User: The target is 3-dehydroquinate dehydratase from Bacillus cereus.

Target sequence: MKKVLLVNGPNLNRLGVREVNVYGKGTLATLEADMKQEAETMGVELECFQSNHEGAIIDRIHEAEDIYEGIILNPGAFTHYSYAIRDAIASISIPVIEVHISNIHQRESFRHESVTAAVCAGQIVGFGFYGYKLALFALMEKLREA

Starting minibinder: SKKVNGYVTADPDSNLAVGFVFWKDDPNEVLVPVMDIKTEKFQAARAKIEDGKTATLTAKSGKSVKVKLTTEKGFKVLEVSFADIEKLVR

Predicted complex (target, then binder):
């Protein structure tokens, strides 16, 4: 069975607690459960990982290359300044699709720059948890065509 | 029409969630995944990049639209509107 990795970066373990008017009331547990159910419908195994630690995310991205067909990544705030995560993404051969729950381009100006998006296959913003489902569907469409 | 390179924003007049994906191993292809938010049904439109500046975006139905491709800050940007996407997938 094909495998996909979902990576959520810093503070995403706080979904449903903080900034509910921005991110909604859904929790990380709810997101992961919904995404695993969607993956089952699509015939793919989804594994989930969340960390507040840059190095852990980097290590997981490196490990993913030999295990998974692709990565759905919400890097949290690391989006805007982590060249280390950018380099980790650039170093692997499997596609990474960057997602954000809010439309970061309609928020504070410091959120408009993504240092990771240019090395990703795509970026999906502003569709809440649906953006993760779009990313999974895109990866599965690529795999079906192979 | 909004410019898109691997990101899309919600349109309050549309029930569609839309993405744009460029694949490293097929740099002349763009995948445009689309989901109807009410039904949660997915479909895809695809484009082949023709001359580095244009692409033809084609839905499964066979409908198509020609779109512009530009580069901004190292991103490939596909210029298409939600109205055009709705025509392709409806």

All structures and binding outcomes here are computational predictions, not measurements.

In round 1, what do the binder mutations A17→E + V18→L + F22→W + E40→L do?

Reply: The variant scores far below the start, which remains the current lead. No reliable pose emerges, so its contacts are unknown. Plausibly, E17 puts a charge against the target's nonpolar F127, while L40 cannot keep E40's salt bridge to target K133.

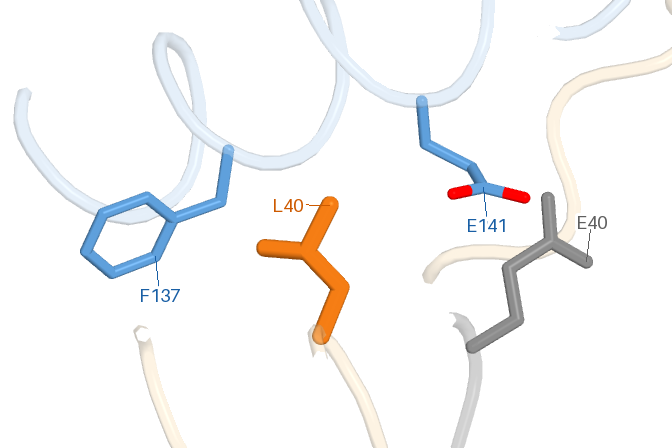
E40→L near target F137 and E141, with the old binder overlaid on the new pose, the old side chain gray, the new orange and target residues blue. Only one of the repeated predictions is pictured each time, with dashes for its possible hydrogen bonds; the description keeps to bonds found in a majority of the models.

User: Round 2: T9→V + A10→P?

Reply: This scores slightly above the start and becomes the current lead. Binder position 9 still only grazes target N103 and Q106, but P10 adds target G126 to alanine's contact with F127. Proline may stiffen this loop in a suitable shape, though neither mutation is tested alone.

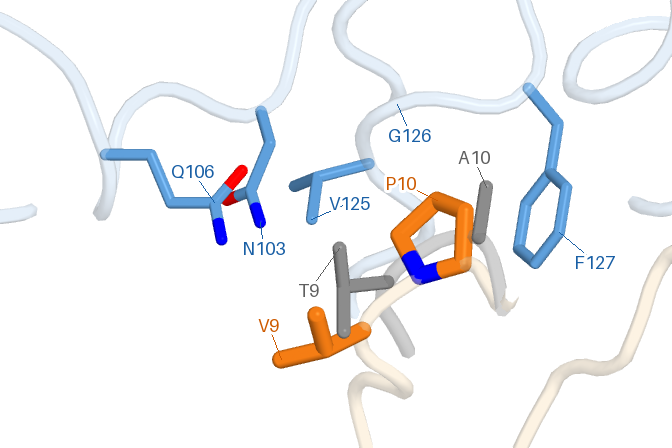
A10→P and T9→V beside target N103, Q106, V125, G126 and F127.

User: Round 3: V9→T + P10→A + F42→K + F75→Q?

Reply: It scores about level with the current lead and is not kept. The reverted loop loses its packing against target G126 and F127. On strand 3, binder K42 gives up target K133 and L134 but retains M42 and F137 and forms a salt bridge with E38, which may offset the losses.

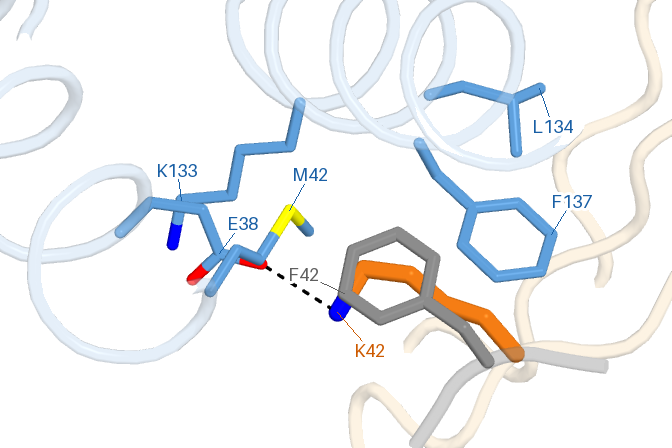
F42→K among target E38, M42, K133, L134 and F137.

User: Round 4: V8→M + A17→I + M35→F + I37→V?

Reply: The set is computed to be unfavorable. Binder I17 reaches beyond target F127 to Y130 and L134, but F35 loses methionine's contact with target K133. The salt bridges from binder E40 and R46 to target K133 and E145 also disappear, so the added bulk may disturb the fit.

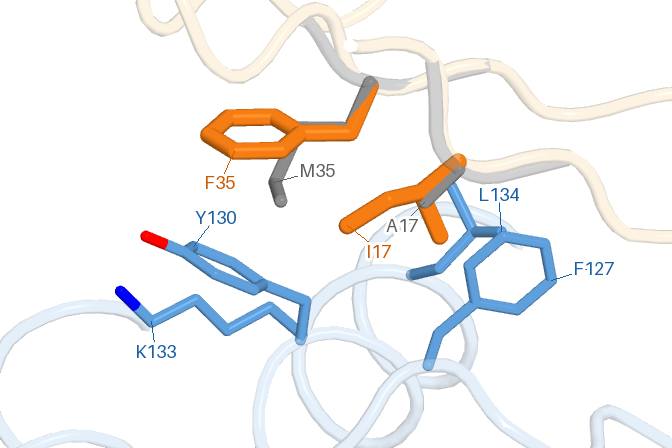
A17→I and M35→F with target F127, Y130, K133 and L134.

User: Round 5: V4→I + N5→K + F42→P + F75→Q?

Reply: It probably scores below the current lead, which stays. Binder F42 spans target E38, M42, K133, L134 and F137, whereas proline reaches only F137. Proline also lacks the backbone NH used in strand pairing, another possible cost.

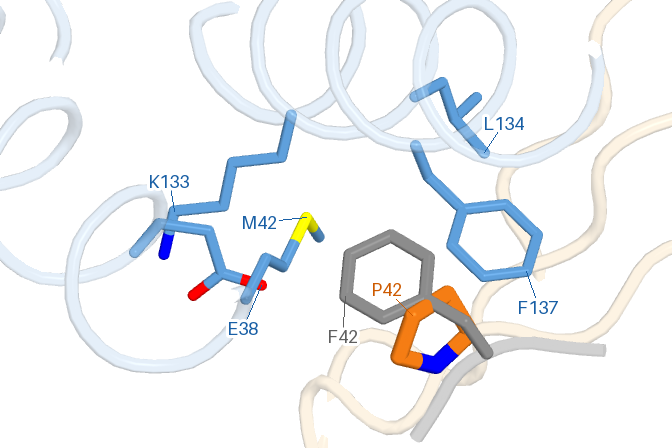
F42→P with target E38, M42, K133, L134 and F137.

User: Round 6: A17→I + F22→M + W23→I?

Reply: These are predicted to destabilize the complex greatly. Binder M22 preserves the backbone hydrogen bond to target A121. However, loop residue W23 nestles among target P95, A121, A138, L139 and K142, while isoleucine merely brushes K142. The binder shifts, and P10 loses its packing. Removing the large ring is a likely cause, though I17 may contribute.

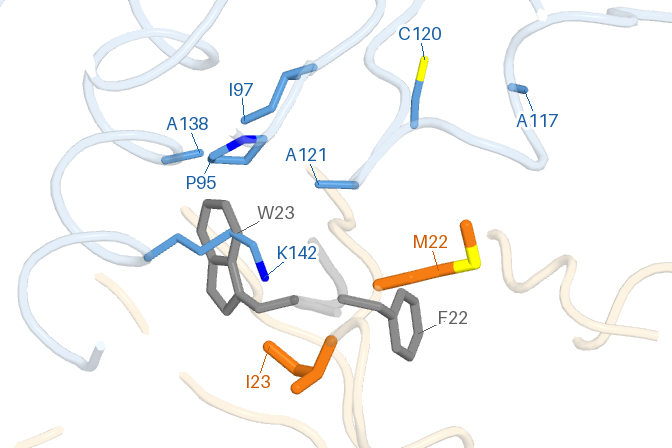
W23→I and F22→M near target P95, A121, A138 and K142.

User: Round 7: F22→T + L31→F + F42→Y?

Reply: The combination is predicted to stabilize the complex and becomes the current lead. Binder Y42 keeps phenylalanine's packing and adds a hydrogen bond to target E38. F31, on strand 2, lies against target A138 and E141 as leucine does, and T22 retains the backbone bond to target A121. No single mutation can be credited.

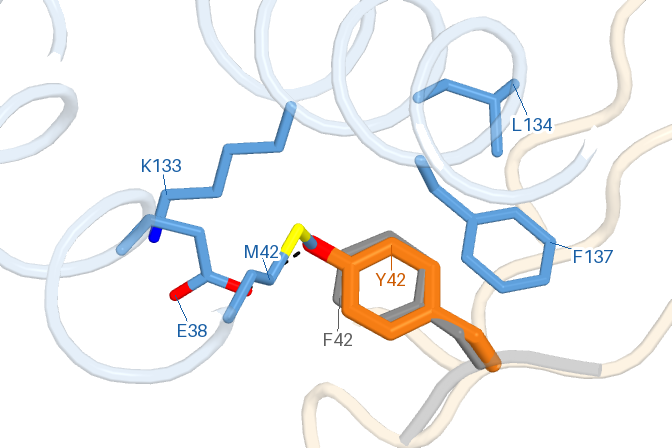
F42→Y among target E38, M42, K133, L134 and F137.

User: Round 8: V9→I + Y42→F + Q43→E + F75→Q?

Reply: The computed effect is roughly neutral, so the current lead stands. Binder F42 loses the hydrogen bond to target E38 but keeps the packing, and Q75 gives up F75's close fit against target H105, A117 and Q123. Neither feature seems essential, although a new salt bridge from binder K60 to target E141 may compensate.

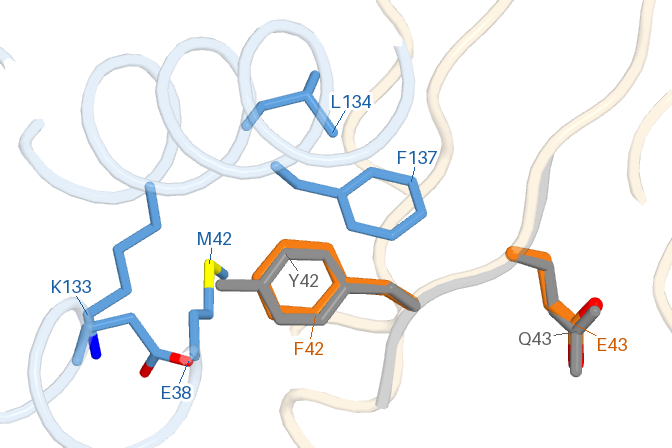
Y42→F and Q43→E beside target E38, M42, K133, L134 and F137.

User: Round 9: V9→Y + L16→Y + G19→I + F75→I?

Reply: This scores far below the current lead, with no dependable pose to inspect. Binder G19 sits just at the edge of target I124 and L134, so isoleucine might crowd them or distort a loop that needs glycine's flexibility. The new tyrosines could also be too bulky.

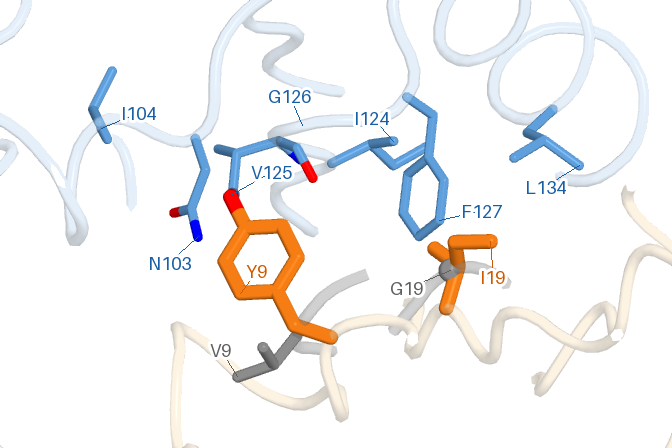
V9→Y and G19→I near target N103, I124, F127 and L134.

User: Round 10: Y7→W + A17→F + K73→E?

Reply: They are computed to be strongly unfavorable. Binder W7 adds target Q123, and F17 adds target Y130 and L134. Meanwhile, binder P33 and I37 lose those same L134 and Y130 contacts, suggesting that F17 displaces its neighbors. E73 also drops lysine's contact with target H112.

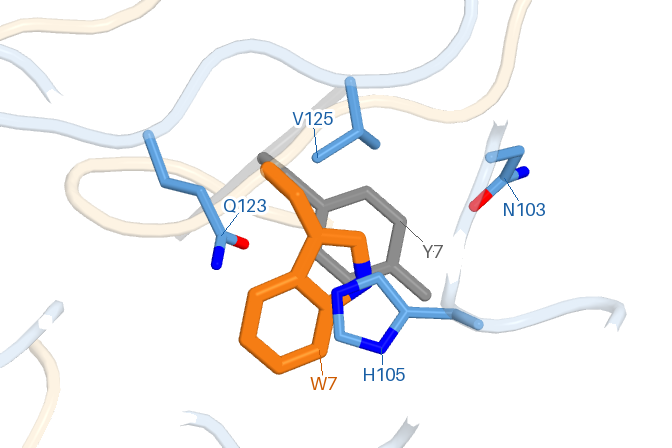
Y7→W with target N103, H105, Q123 and V125.

User: Round 11: P10→W + K24→I + D25→W + F31→N?

Reply: A large destabilization is predicted, and the binder cannot be placed reliably. W25 cannot reproduce D25's salt bridge to target K142, and polar N31 offers less surface for target A138 and E141. Tryptophan may also overfill P10's spot against target G126 and F127. Any of these could matter.

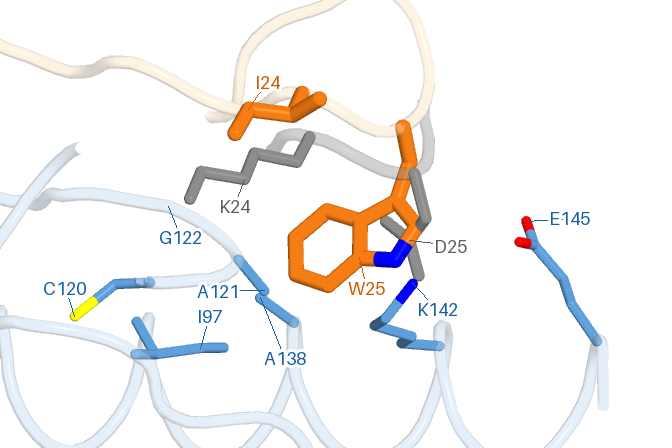
D25→W and K24→I near target I97, A121, K142 and E145, with the old binder overlaid on the new pose.

User: Round 12: N5→T + T22→W + W23→V + M35→V?

Reply: The variant scores far below the current lead. Binder W22 gains packing and hydrogen bonds around target C120 and A121, but V23 only skims target K142, and binder Y7 loses its packing against target H105 and V125. A neighboring tryptophan apparently cannot replace W23.

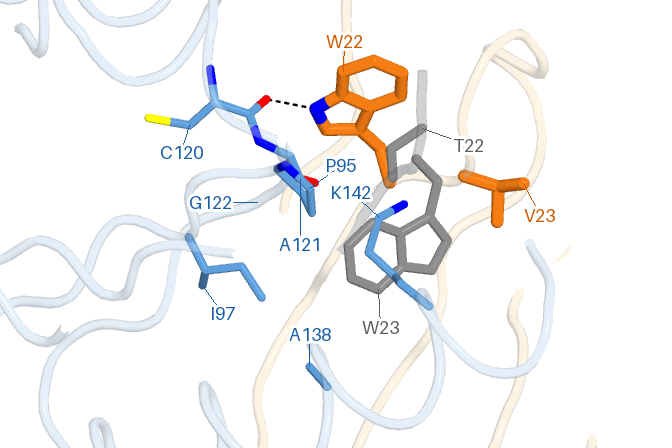
W23→V and T22→W beside target P95, C120, A121, A138 and K142.

User: Round 13: D26→E + Q43→R + A45→L + R46→Y?

Reply: This is computed to be slightly favorable and becomes the current lead. On strand 3, binder Y46 replaces arginine's salt bridge to target E145 with a hydrogen bond. Binder E26 and R43 make only glancing contacts, and L45 makes none consistently. The contacts do not clearly explain the gain.

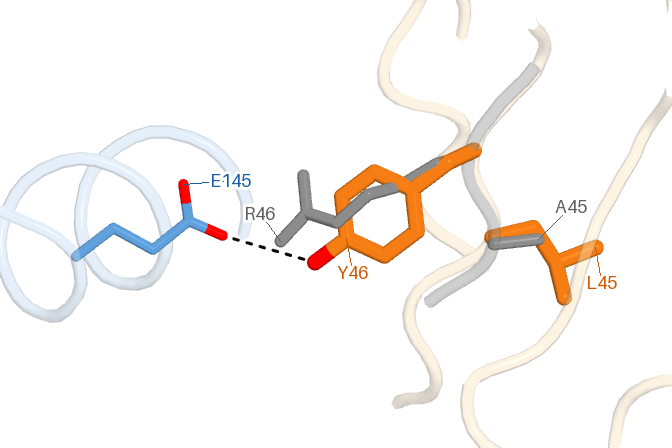
R46→Y and A45→L with target E145.

User: Round 14: M35→L + I37→K?

Reply: Predicted stability is essentially unchanged, and the pair is not kept. Binder L35 adds target L134 to its contacts with Y130 and K133. K37 still lies against target Y130 and gains a backbone hydrogen bond to it. Losing the salt bridge from binder E40 to target K133 may cancel these gains.

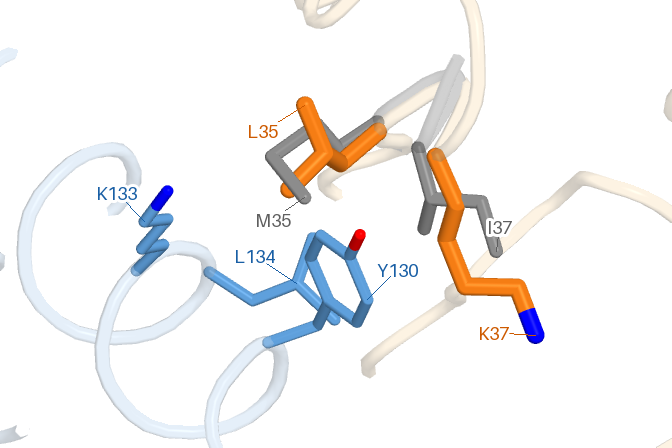
M35→L and I37→K beside target Y130, K133 and L134.

User: Round 15: Y42→I + Y46→R + F75→Q?

Reply: It scores below the current lead. Binder I42 retains target F137 but loses E38, M42 and K133, while R46 restores the salt bridge to target E145. F75→Q loosens packing again, but also appears in neutral rounds. Isoleucine's shorter reach is therefore the likelier cause, though the reversion at 46 may contribute.

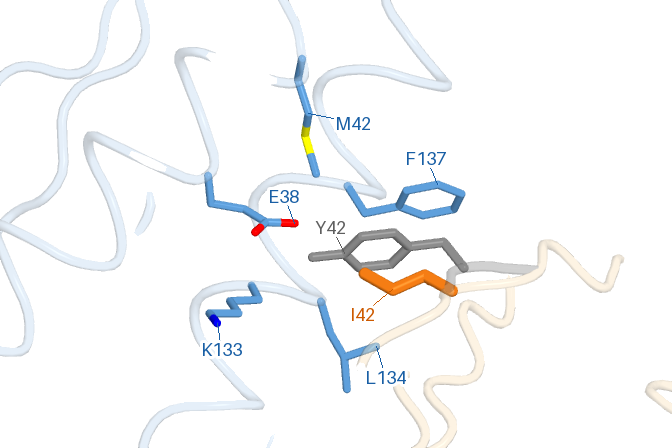
Y42→I among target E38, M42, K133, L134 and F137.

User: Which design is best overall, and what does this target want from a binder?

Reply: The round 13 design, which scores far above the start. It carries T9→V + A10→P + F22→T + D26→E + L31→F + F42→Y + Q43→R + A45→L + R46→Y.

Final sequence: SKKVNGYVVPDPDSNLAVGFVTWKDEPNEVFVPVMDIKTEKYRALYAKIEDGKTATLTAKSGKSVKVKLTTEKGFKVLEVSFADIEKLVR

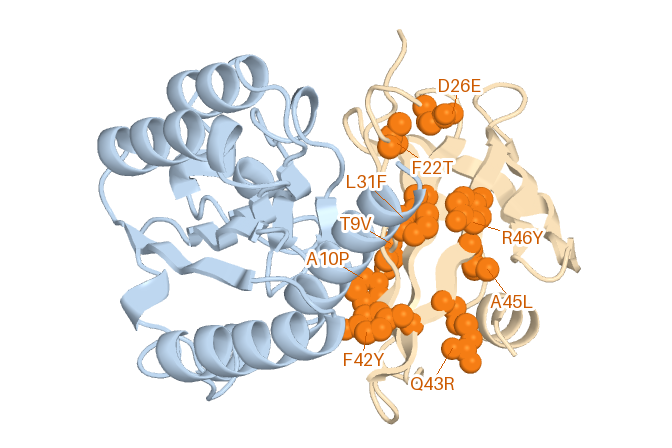
The final complex, with the target pale blue, the binder pale orange and side chains that differ from the start as orange spheres.

Because the mutations come in groups, the preferences at each position are inferences. The predictions favor tryptophan at binder position 23, filling the site around target P95, A121, A138, L139 and K142. At binder position 42, they favor a side chain long enough to span target E38, M42 and F137: tyrosine, phenylalanine or apparently lysine.

Around these anchors, the best design places P10 and a small A17 against target F127, F31 and P33 against target F137, and M35 and I37 against target Y130. Binder position 22 bonds to target A121 through its backbone, so threonine suffices. Binder D25, E40 and Y46 supply polar partners for target K142, K133 and E145, while F75 seems replaceable.

The predictions argue against shrinking binder W23, putting proline or isoleucine at 42, or adding bulk or charge at 17, even where a larger residue touches more of the target.